# Shaping a minibinder against a Solitalea DinB-like protein

The target, a DinB-like domain-containing protein from Solitalea: MEILEINTALVEQFEQTFDAFAKQLNRFDSNNIDKQPAFGGWSAGEVAEHIIKATKGVPDESTKEPDRPYDQHVEAVKILFQDFATKLNAPAFVLPEKKKHDLSALLKDLNRNKNLHIEIIQTKDLKQVCLGYEFPRFGFFTRYEWLMFALYHVQRHTHQLKEIYESI

The starting binder, a 75-residue miniprotein: MSEEQEEYEEELLRAMIMPEPGSEEKILELLEFLLKNKIISKEEAERYIQFAKFILDDEELAKKMKEILEKVLKE

Folding the sequences together gives this model.
Amino acid sequence: MEILEINTALVEQFEQTFDAFAKQLNRFDSNNIDKQPAFGGWSAGEVAEHIIKATKGVPDESTKEPDRPYDQHVEAVKILFQDFATKLNAPAFVLPEKKKHDLSALLKDLNRNKNLHIEIIQTKDLKQVCLGYEFPRFGFFTRYEWLMFALYHVQRHTHQLKEIYESI
Amino acid sequence: MSEEQEEYEEELLRAMIMPEPGSEEKILELLEFLLKNKIISKEEAERYIQFAKFILDDEELAKKMKEILEKVLKE
């Protein structure tokens, strides 16, 4: 192993994943970034805002040595994002537009968050358990597990941006 | 805990990380159901509230979830 190889691969995954999200977001413009899709739900701007808020880092203000495999919860987290066969049975609401989004500001914030995660990957011990906050049901995650959560979360919302674009 | 009860917690997590129209109402209903039926403890509910507030950076959702927790504890 392979720590260096794991970190190098993960840097590449974060670059590819954030760049793919940014590519989909960049298809929108000032006229349509805040349009809600015909099928209901969030606009592209709201999706991007959600991702920016959810990718501000990992809760690693203090850490400890793991007493378990560093990647123990990764598969369970991946499954949370894979299957949406159960849909919420609420009608789509056309809400008043609460916030206007600036595409270039969103892209700048996304790039900042990407670089923050890459810095974590390159400079921190990813096997350390983060003691800031627990992931519900699973407990304290390692840095690696929080990074994989962020990765899968961005990937799922990238798919959502594609769907939004095709419906507006 | 039964498989059915685990499915409700998984549904809560999915609604929080992949919100859709009506997700807020669903989150609040699921949280209340889980608390009233003692499927999750106060401490477990606080972990969901902290997740909303600090991991998802959603102060409004976290506040509403805390109101549900306080309501159920008062009975």

The site combines aromatic and histidine side chains on the target's helices, including His50, Phe81, Phe84, Trp146, Phe149 and His153, with loops carrying Trp42 and the stretch from Tyr133 to Arg137. The binder meets it with helix 1, the loop that follows, and helix 3. Nothing here rests on binding measurements; every structure and effect is predicted. Each round applies its swaps to the incumbent, the best design so far.

## Round 1

Pro19Gly/Arg47Ala trims two binder side chains. Pro19, in the loop after helix 1, rests against the target's Trp42 and His50, while Arg47 in helix 3 forms a salt bridge with target Glu134. As modeled, the pair appears to enhance binding, and both swaps carry forward.

Gly19 only grazes target Trp42, Ala47 only grazes target Pro136, and binder Ile17 now packs against target His153. Glycine may free the loop so that the end of helix 1 seats better, though the credit cannot be divided between the swaps.

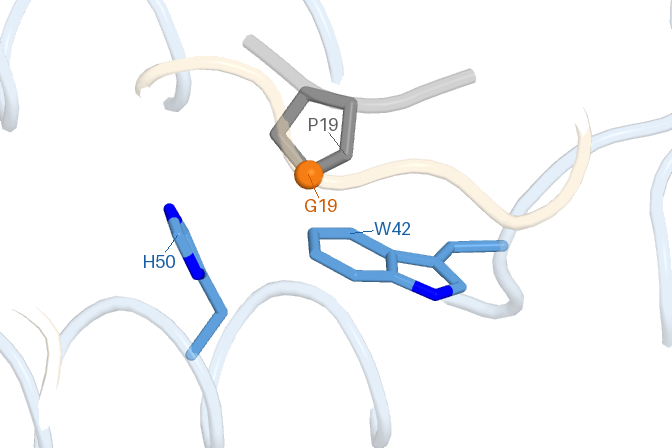
Pro19Gly beside target Trp42 and His50, with the old side chain gray, the new one orange and target residues blue. Dashes in these pictures mark polar contacts in a single prediction; some don't hold up in repeat predictions, and the text doesn't count them.

## Round 2

Met18Trp/Phe51Leu alters both contacting helices. Met18 lies against target Phe84, Arg156 and His157, and Phe51 against target Phe135, Pro136, Trp146 and Phe149. The swaps presumably make the binder inferior to the incumbent.

Trp18 hydrogen-bonds to the backbone of target Leu80 but leaves Phe84 and His157, while Leu51 no longer reaches target Pro136, Trp146 or Phe149. A rigid indole may fit less well than methionine, and leucine may underfill the aromatic patch.

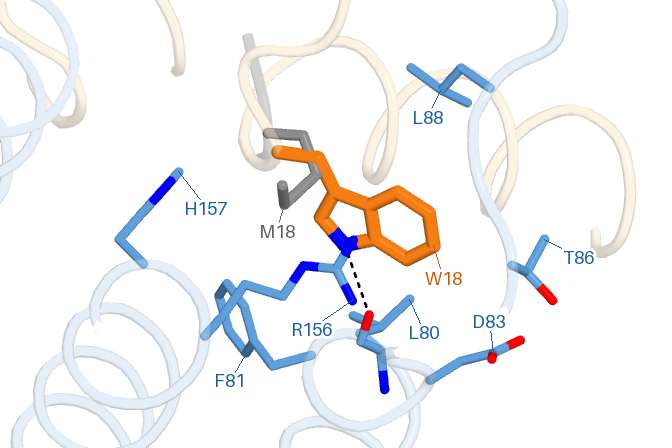
Met18Trp among target Leu80, Phe81, Arg156 and His157.

## Round 3

Gln50Gly removes a helix 3 side chain that just brushes target Tyr133. Afterward, the binder is predicted to hold the target more tightly, and this design becomes the incumbent.

Gly50 is just as peripheral, but binder Ile17 gains target Phe84, Pro21 gains target Val94, and Ala47 gains target Glu134. Binder Arg14 gives up its hydrogen bonds to the target backbone at Ile79 and Leu80. Since glycine usually destabilizes helices, the benefit more likely comes from a small resettling of the interface.

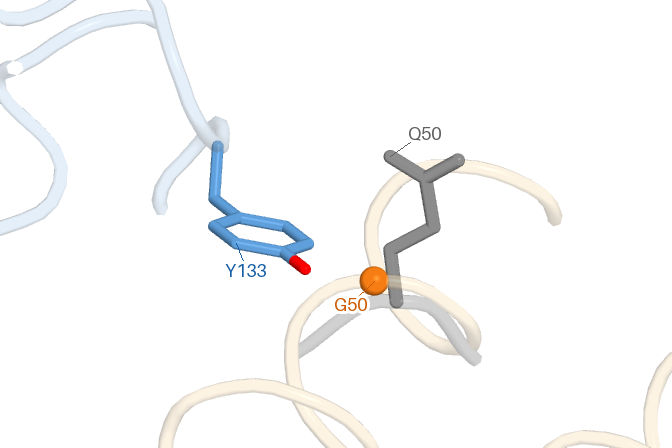
Gln50Gly next to target Tyr133.

## Round 4

In Ile17Trp/Asp57Met, the original Ile17 packs among target Phe81, Phe84, Phe149 and His153, its backbone hydrogen-bonded to target His50, His153 and His157. Asp57, just past helix 3, pairs with target Lys56. The predicted result for binding is a large loss relative to the incumbent.

Trp17 finds further hydrophobic partners in target Val77 and Phe135, but the histidine hydrogen bonds vanish, probably because its bulk displaces the backbone. Met57 also forfeits the salt bridge.

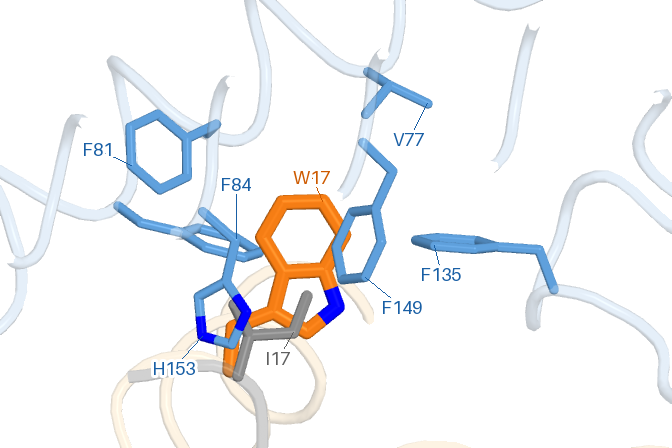
Ile17Trp among target Val77, Phe81, Phe84, Phe135, Phe149 and His153.

## Round 5

Lys26Ile changes a helix 2 residue with no persistent target contact. The variant is predicted to bind about as strongly as the incumbent, which stays.

Ile26 makes no lasting contact either, so its hydrophobic surface presumably has nothing on the target to cover.

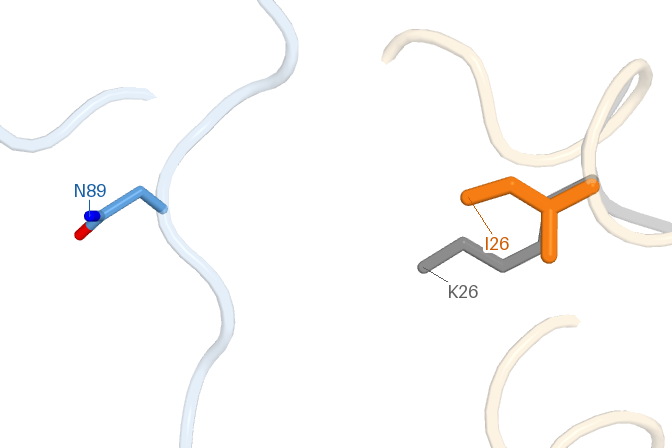
Lys26Ile with target Asn89.

## Round 6

Glu10Ile replaces a helix 1 carboxylate that lies against target Leu80 and near the like charge of target Asp83. This binder is expected to bind about as well as the incumbent and is not kept.

Ile10 still packs on target Leu80, and binder Glu6 and Glu9 gain salt bridges to target Arg137, while Pro21 loses target Val94. Removing the repulsion looks favorable, but apparently is not enough.

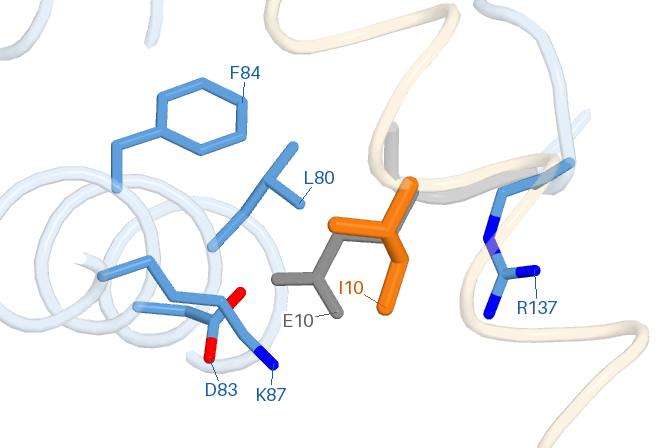
Glu10Ile near target Leu80, Asp83 and Arg137.

## Round 7

Phe54Leu changes a helix 3 ring that touches target Gly57, Val58, Pro59, Tyr133 and Trp146. In the model, it appears to impair binding severely.

Leu54 retains only target Tyr133, and the binder's pose shifts. With no other swap involved, this suggests that the broad phenyl ring anchors helix 3 in a way leucine cannot.

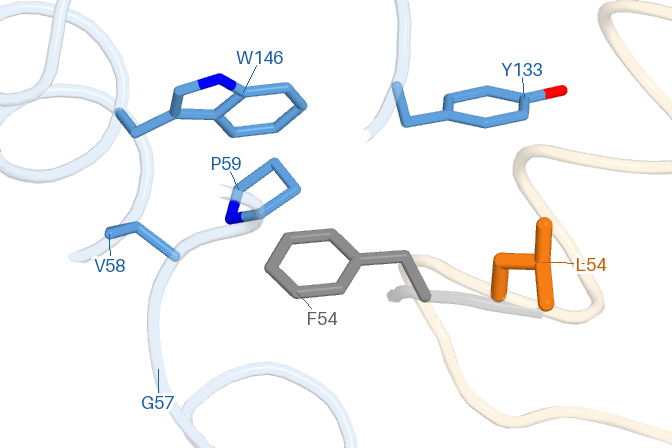
Phe54Leu against target Gly57, Val58, Pro59, Tyr133 and Trp146.

## Round 8

Ile17Tyr/Phe54Tyr puts phenols at the helix 1 position beside the target's histidines and the helix 3 position between target Pro59 and Trp146. The pair presumably leaves the binder far inferior to the incumbent.

Tyr17 loses target Phe84, Phe149 and the backbone hydrogen bond to His153. Tyr54, like leucine, keeps only target Tyr133. Aromaticity alone seems insufficient there, perhaps because the hydroxyl has no room, though either swap could drive the loss.

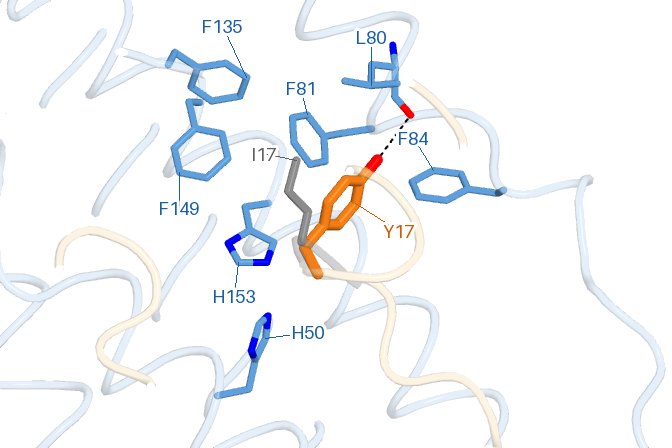
Ile17Tyr among target His50, Phe81, Phe84, Phe149 and His153.

## Round 9

Glu11Arg/Gly19Gln reverses a helix 1 charge with no stable target contact and adds a side chain where the loop skims target Trp42. The modeled binder now holds the target much more loosely than the incumbent does.

Arg11 finds no partner. Gln19 packs on target Trp42, but binder Pro21 loses both that tryptophan and Val94. A side chain at 19 may reshape the loop, although the charge reversal could also contribute.

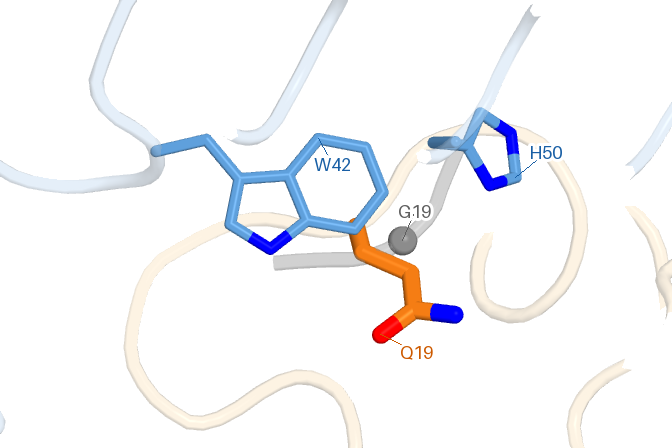
Gly19Gln beside target Trp42 and His50.

## Round 10

Glu10Met/Ile17Glu removes the carboxylate near target Asp83 and introduces one where isoleucine sits among the target's phenylalanines. For predicted binding, the result is a loss relative to the incumbent.

Met10 keeps target Leu80. Glu17 hydrogen-bonds to target His153 but loses Phe81, Phe149 and its backbone hydrogen bonds. The cost of placing a charge in this hydrophobic pocket is the likelier explanation.

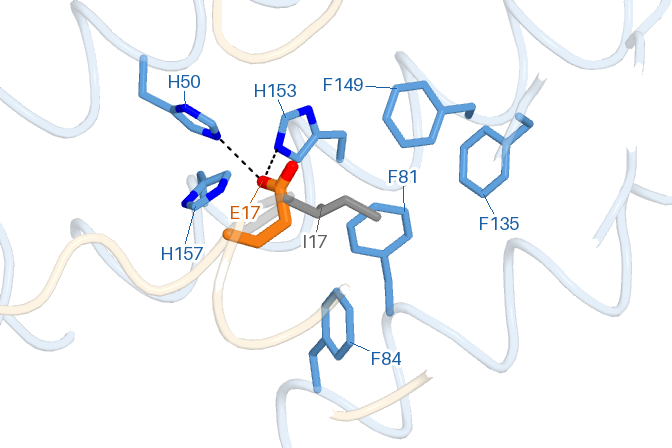
Ile17Glu among target His50, Phe81, Phe84, Phe149, His153 and His157.

## Round 11

Glu6Trp/Pro21Ile changes a helix 1 residue without a steady partner and the loop proline that rests on target Gly41, Trp42 and Val94. The variant is predicted to bind far less strongly than the incumbent.

No reliable bound arrangement emerges, so there are no new contacts to interpret. Proline's ring may both shape the loop and stack on the target's tryptophan, but Trp6 cannot be cleared of blame.

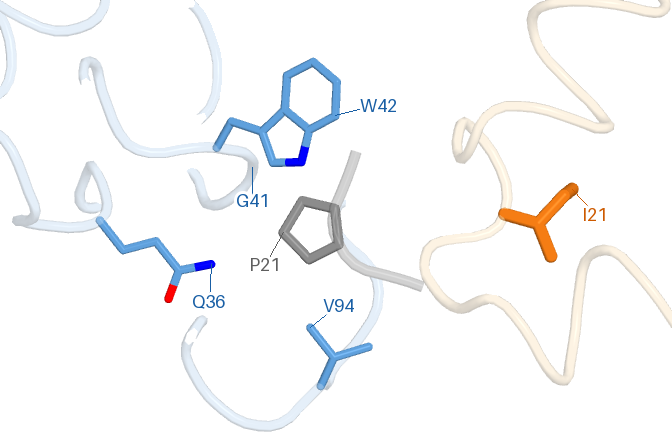
Pro21Ile, laid onto the earlier design's pose, with target Gln36, Gly41, Trp42 and Val94.

## Round 12

Glu10Ile/Glu20Gly removes two carboxylates, one by target Leu80 and Asp83, the other in the loop, lightly touching target Trp42 and Asn89. This binder is predicted to bind more strongly and becomes the incumbent.

Ile10 packs on target Leu80 and Arg137, and binder Glu6 and Glu9 again form salt bridges to that arginine. Because Glu10Ile alone was neutral, the gain seems to need Glu20Gly, by itself or in combination. Gly20 hardly contacts the target, so loop freedom or reduced negative charge may be responsible.

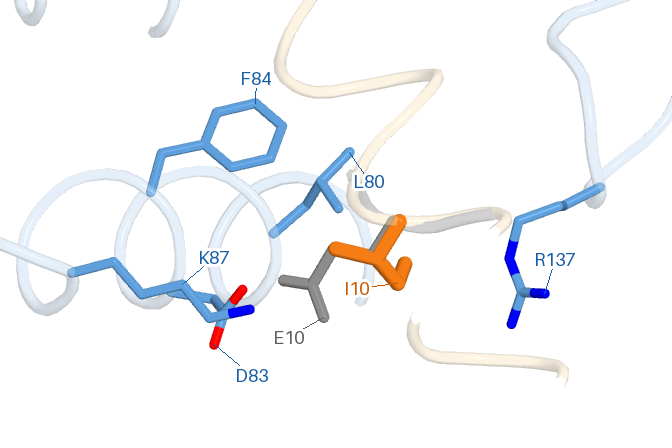
Glu10Ile with target Leu80, Asp83, Phe84, Lys87 and Arg137.

## Round 13

Met18Gln/Leu56Tyr changes the methionine against target Phe84, Arg156 and His157, and a helix 3 leucine at the fringe of target His50 and Lys53. Together, the modeled swaps appear to impair binding.

Gln18 hydrogen-bonds to target Arg156 but leaves His157. Tyr56 packs on target Trp42 and His50, while binder Ile17 loses its backbone bond to His50. The tyrosine may crowd that histidine, or glutamine may be too polar for methionine's place.

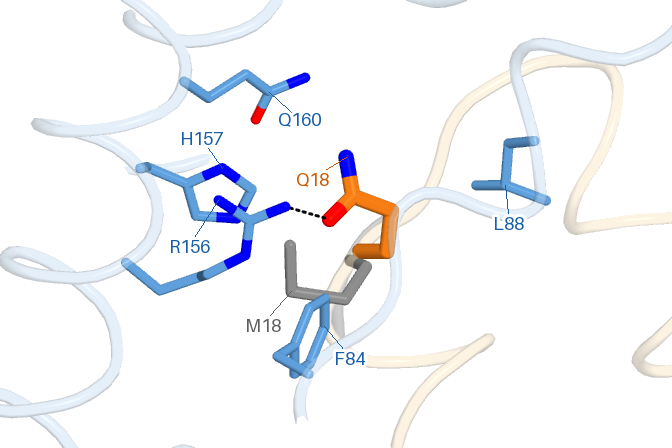
Met18Gln with target Phe84, Leu88, Arg156 and His157.

## Round 14

Gly19Ile/Asp57Trp replaces the glycine near target Trp42 and the aspartate paired with target Lys56. For binding, the combination presumably falls far below the incumbent.

Ile19 makes only glancing contact. Trp57 lies along target Lys53 and Lys56 but cannot complement their charge, and binder Ile17 slips off target Phe84. A stiffer loop and the missing salt bridge are both plausible causes.

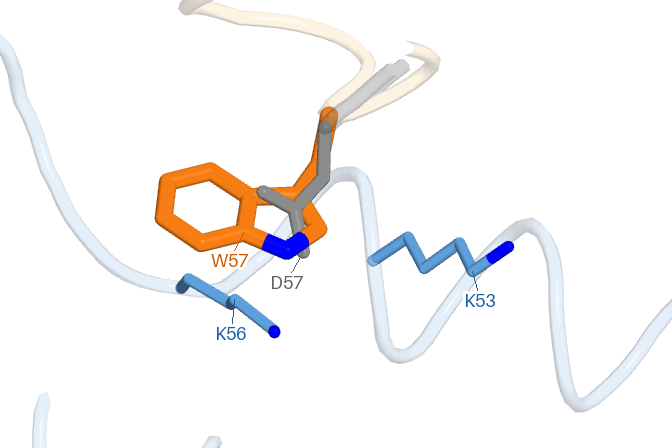
Asp57Trp beside target Lys53 and Lys56.

## Round 15

Glu9Met/Arg14Ile changes two helix 1 residues: Glu9 pairs with target Arg137, and Arg14 lies on target Phe84 and hydrogen-bonds to its backbone. Afterward, the binder is expected to hold on about as tightly as the incumbent, which remains in place.

Met9 still packs on target Arg137, and Ile14 covers target Phe84 and Lys87. Nonpolar packing may compensate for the lost polar interactions.

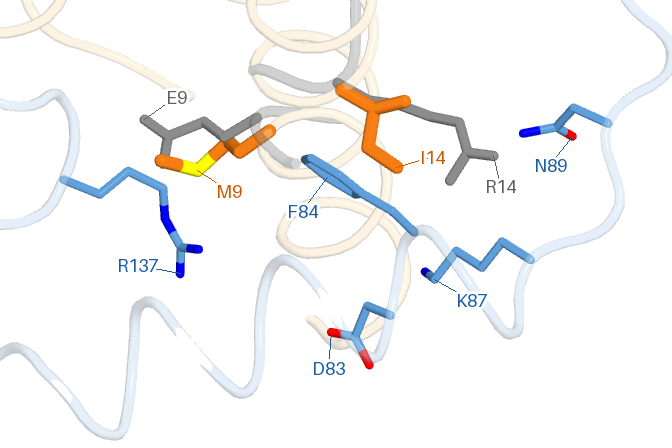
Arg14Ile/Glu9Met with target Phe84, Lys87 and Arg137.

## Round 16

Ile17Phe/Ile55Phe enlarges the isoleucine in the target's phenylalanine pocket and the helix 3 isoleucine against target Ala54, Trp146 and Phe149. Predicted binding shows a loss relative to the incumbent.

Phe17 preserves the histidine hydrogen bonds but trades target Phe84 for Leu80. Phe55 loses target Trp146 and the backbone hydrogen bond with target Ala54, while binder Phe54 comes off target Gly57 and Val58. The extra bulk may lift helix 3.

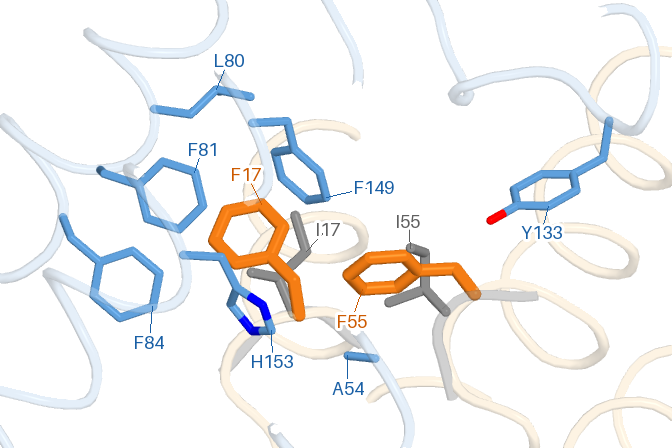
Ile17Phe/Ile55Phe among target Ala54, Leu80, Phe81, Tyr133, Phe149 and His153.

## Round 17

Glu11Arg/Gly19Ala changes a glutamate now grazing target Lys87 and adds a methyl group near target Trp42. The variant is predicted to bind less strongly than the incumbent.

Arg11 again has no partner. Ala19 packs on target Trp42 and hydrogen-bonds to it through its backbone, yet binder Ile17 loses target Phe84 and Pro21 loses target Val94. Even a methyl may reposition the loop, although Glu11Arg again clouds the comparison.

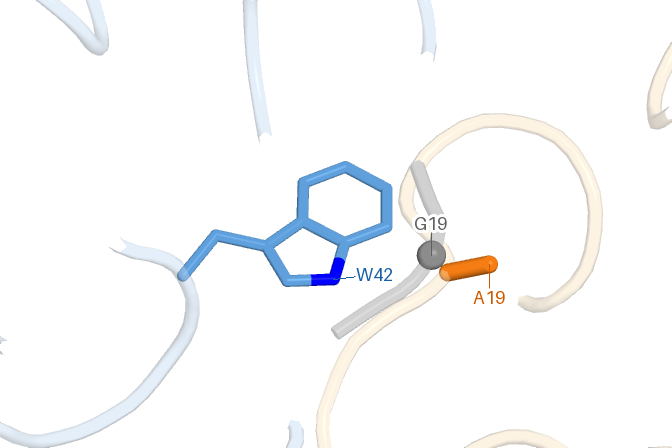
Gly19Ala beside target Trp42.

## What this target wants

The best design is that of round 12, carrying Glu10Ile/Pro19Gly/Glu20Gly/Arg47Ala/Gln50Gly. It is predicted to bind far better than the start, with a confidently modeled interface.

Its sequence: MSEEQEEYEIELLRAMIMGGPGSEEKILELLEFLLKNKIISKEEAEAYIGFAKFILDDEELAKKMKEILEKVLKE

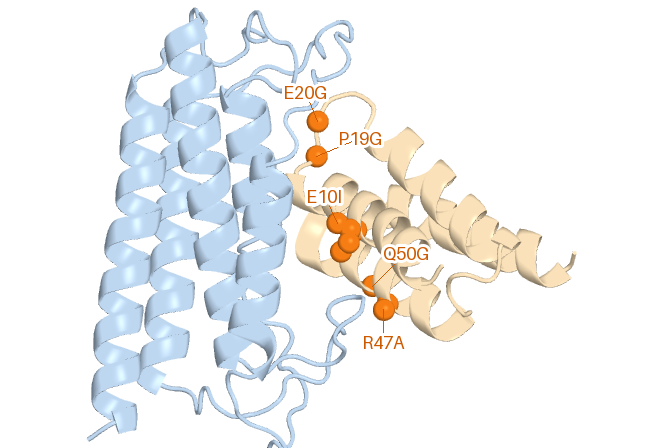
The final complex, with the target pale blue, the binder pale orange and side chains that differ from the start as orange spheres.

The predictions favor a close-fitting hydrophobic core. Binder Ile17 fills the pocket by target Phe81, Phe84 and Phe149 while its backbone engages the histidines, with flexible Met18 alongside. On helix 3, Phe51, Phe54 and Ile55 gather around target Trp146. Phe54 has the clearest evidence, since the other core positions changed only in pairs.

Around that core, the models prefer glycine at binder positions 19, 20 and 50, and retain Ala47, Pro21 against target Trp42, and Asp57 opposite target Lys56. Ile10 and the glutamates at 6 and 9 surround target Arg137, though positions 9 and 14 together tolerate hydrophobic replacements.

The predictions argue against aromatic or charged residues at 17, leucine or tyrosine at 54, and any side chain at 19. A new contact is a poor bargain when it comes with a displaced core or loop.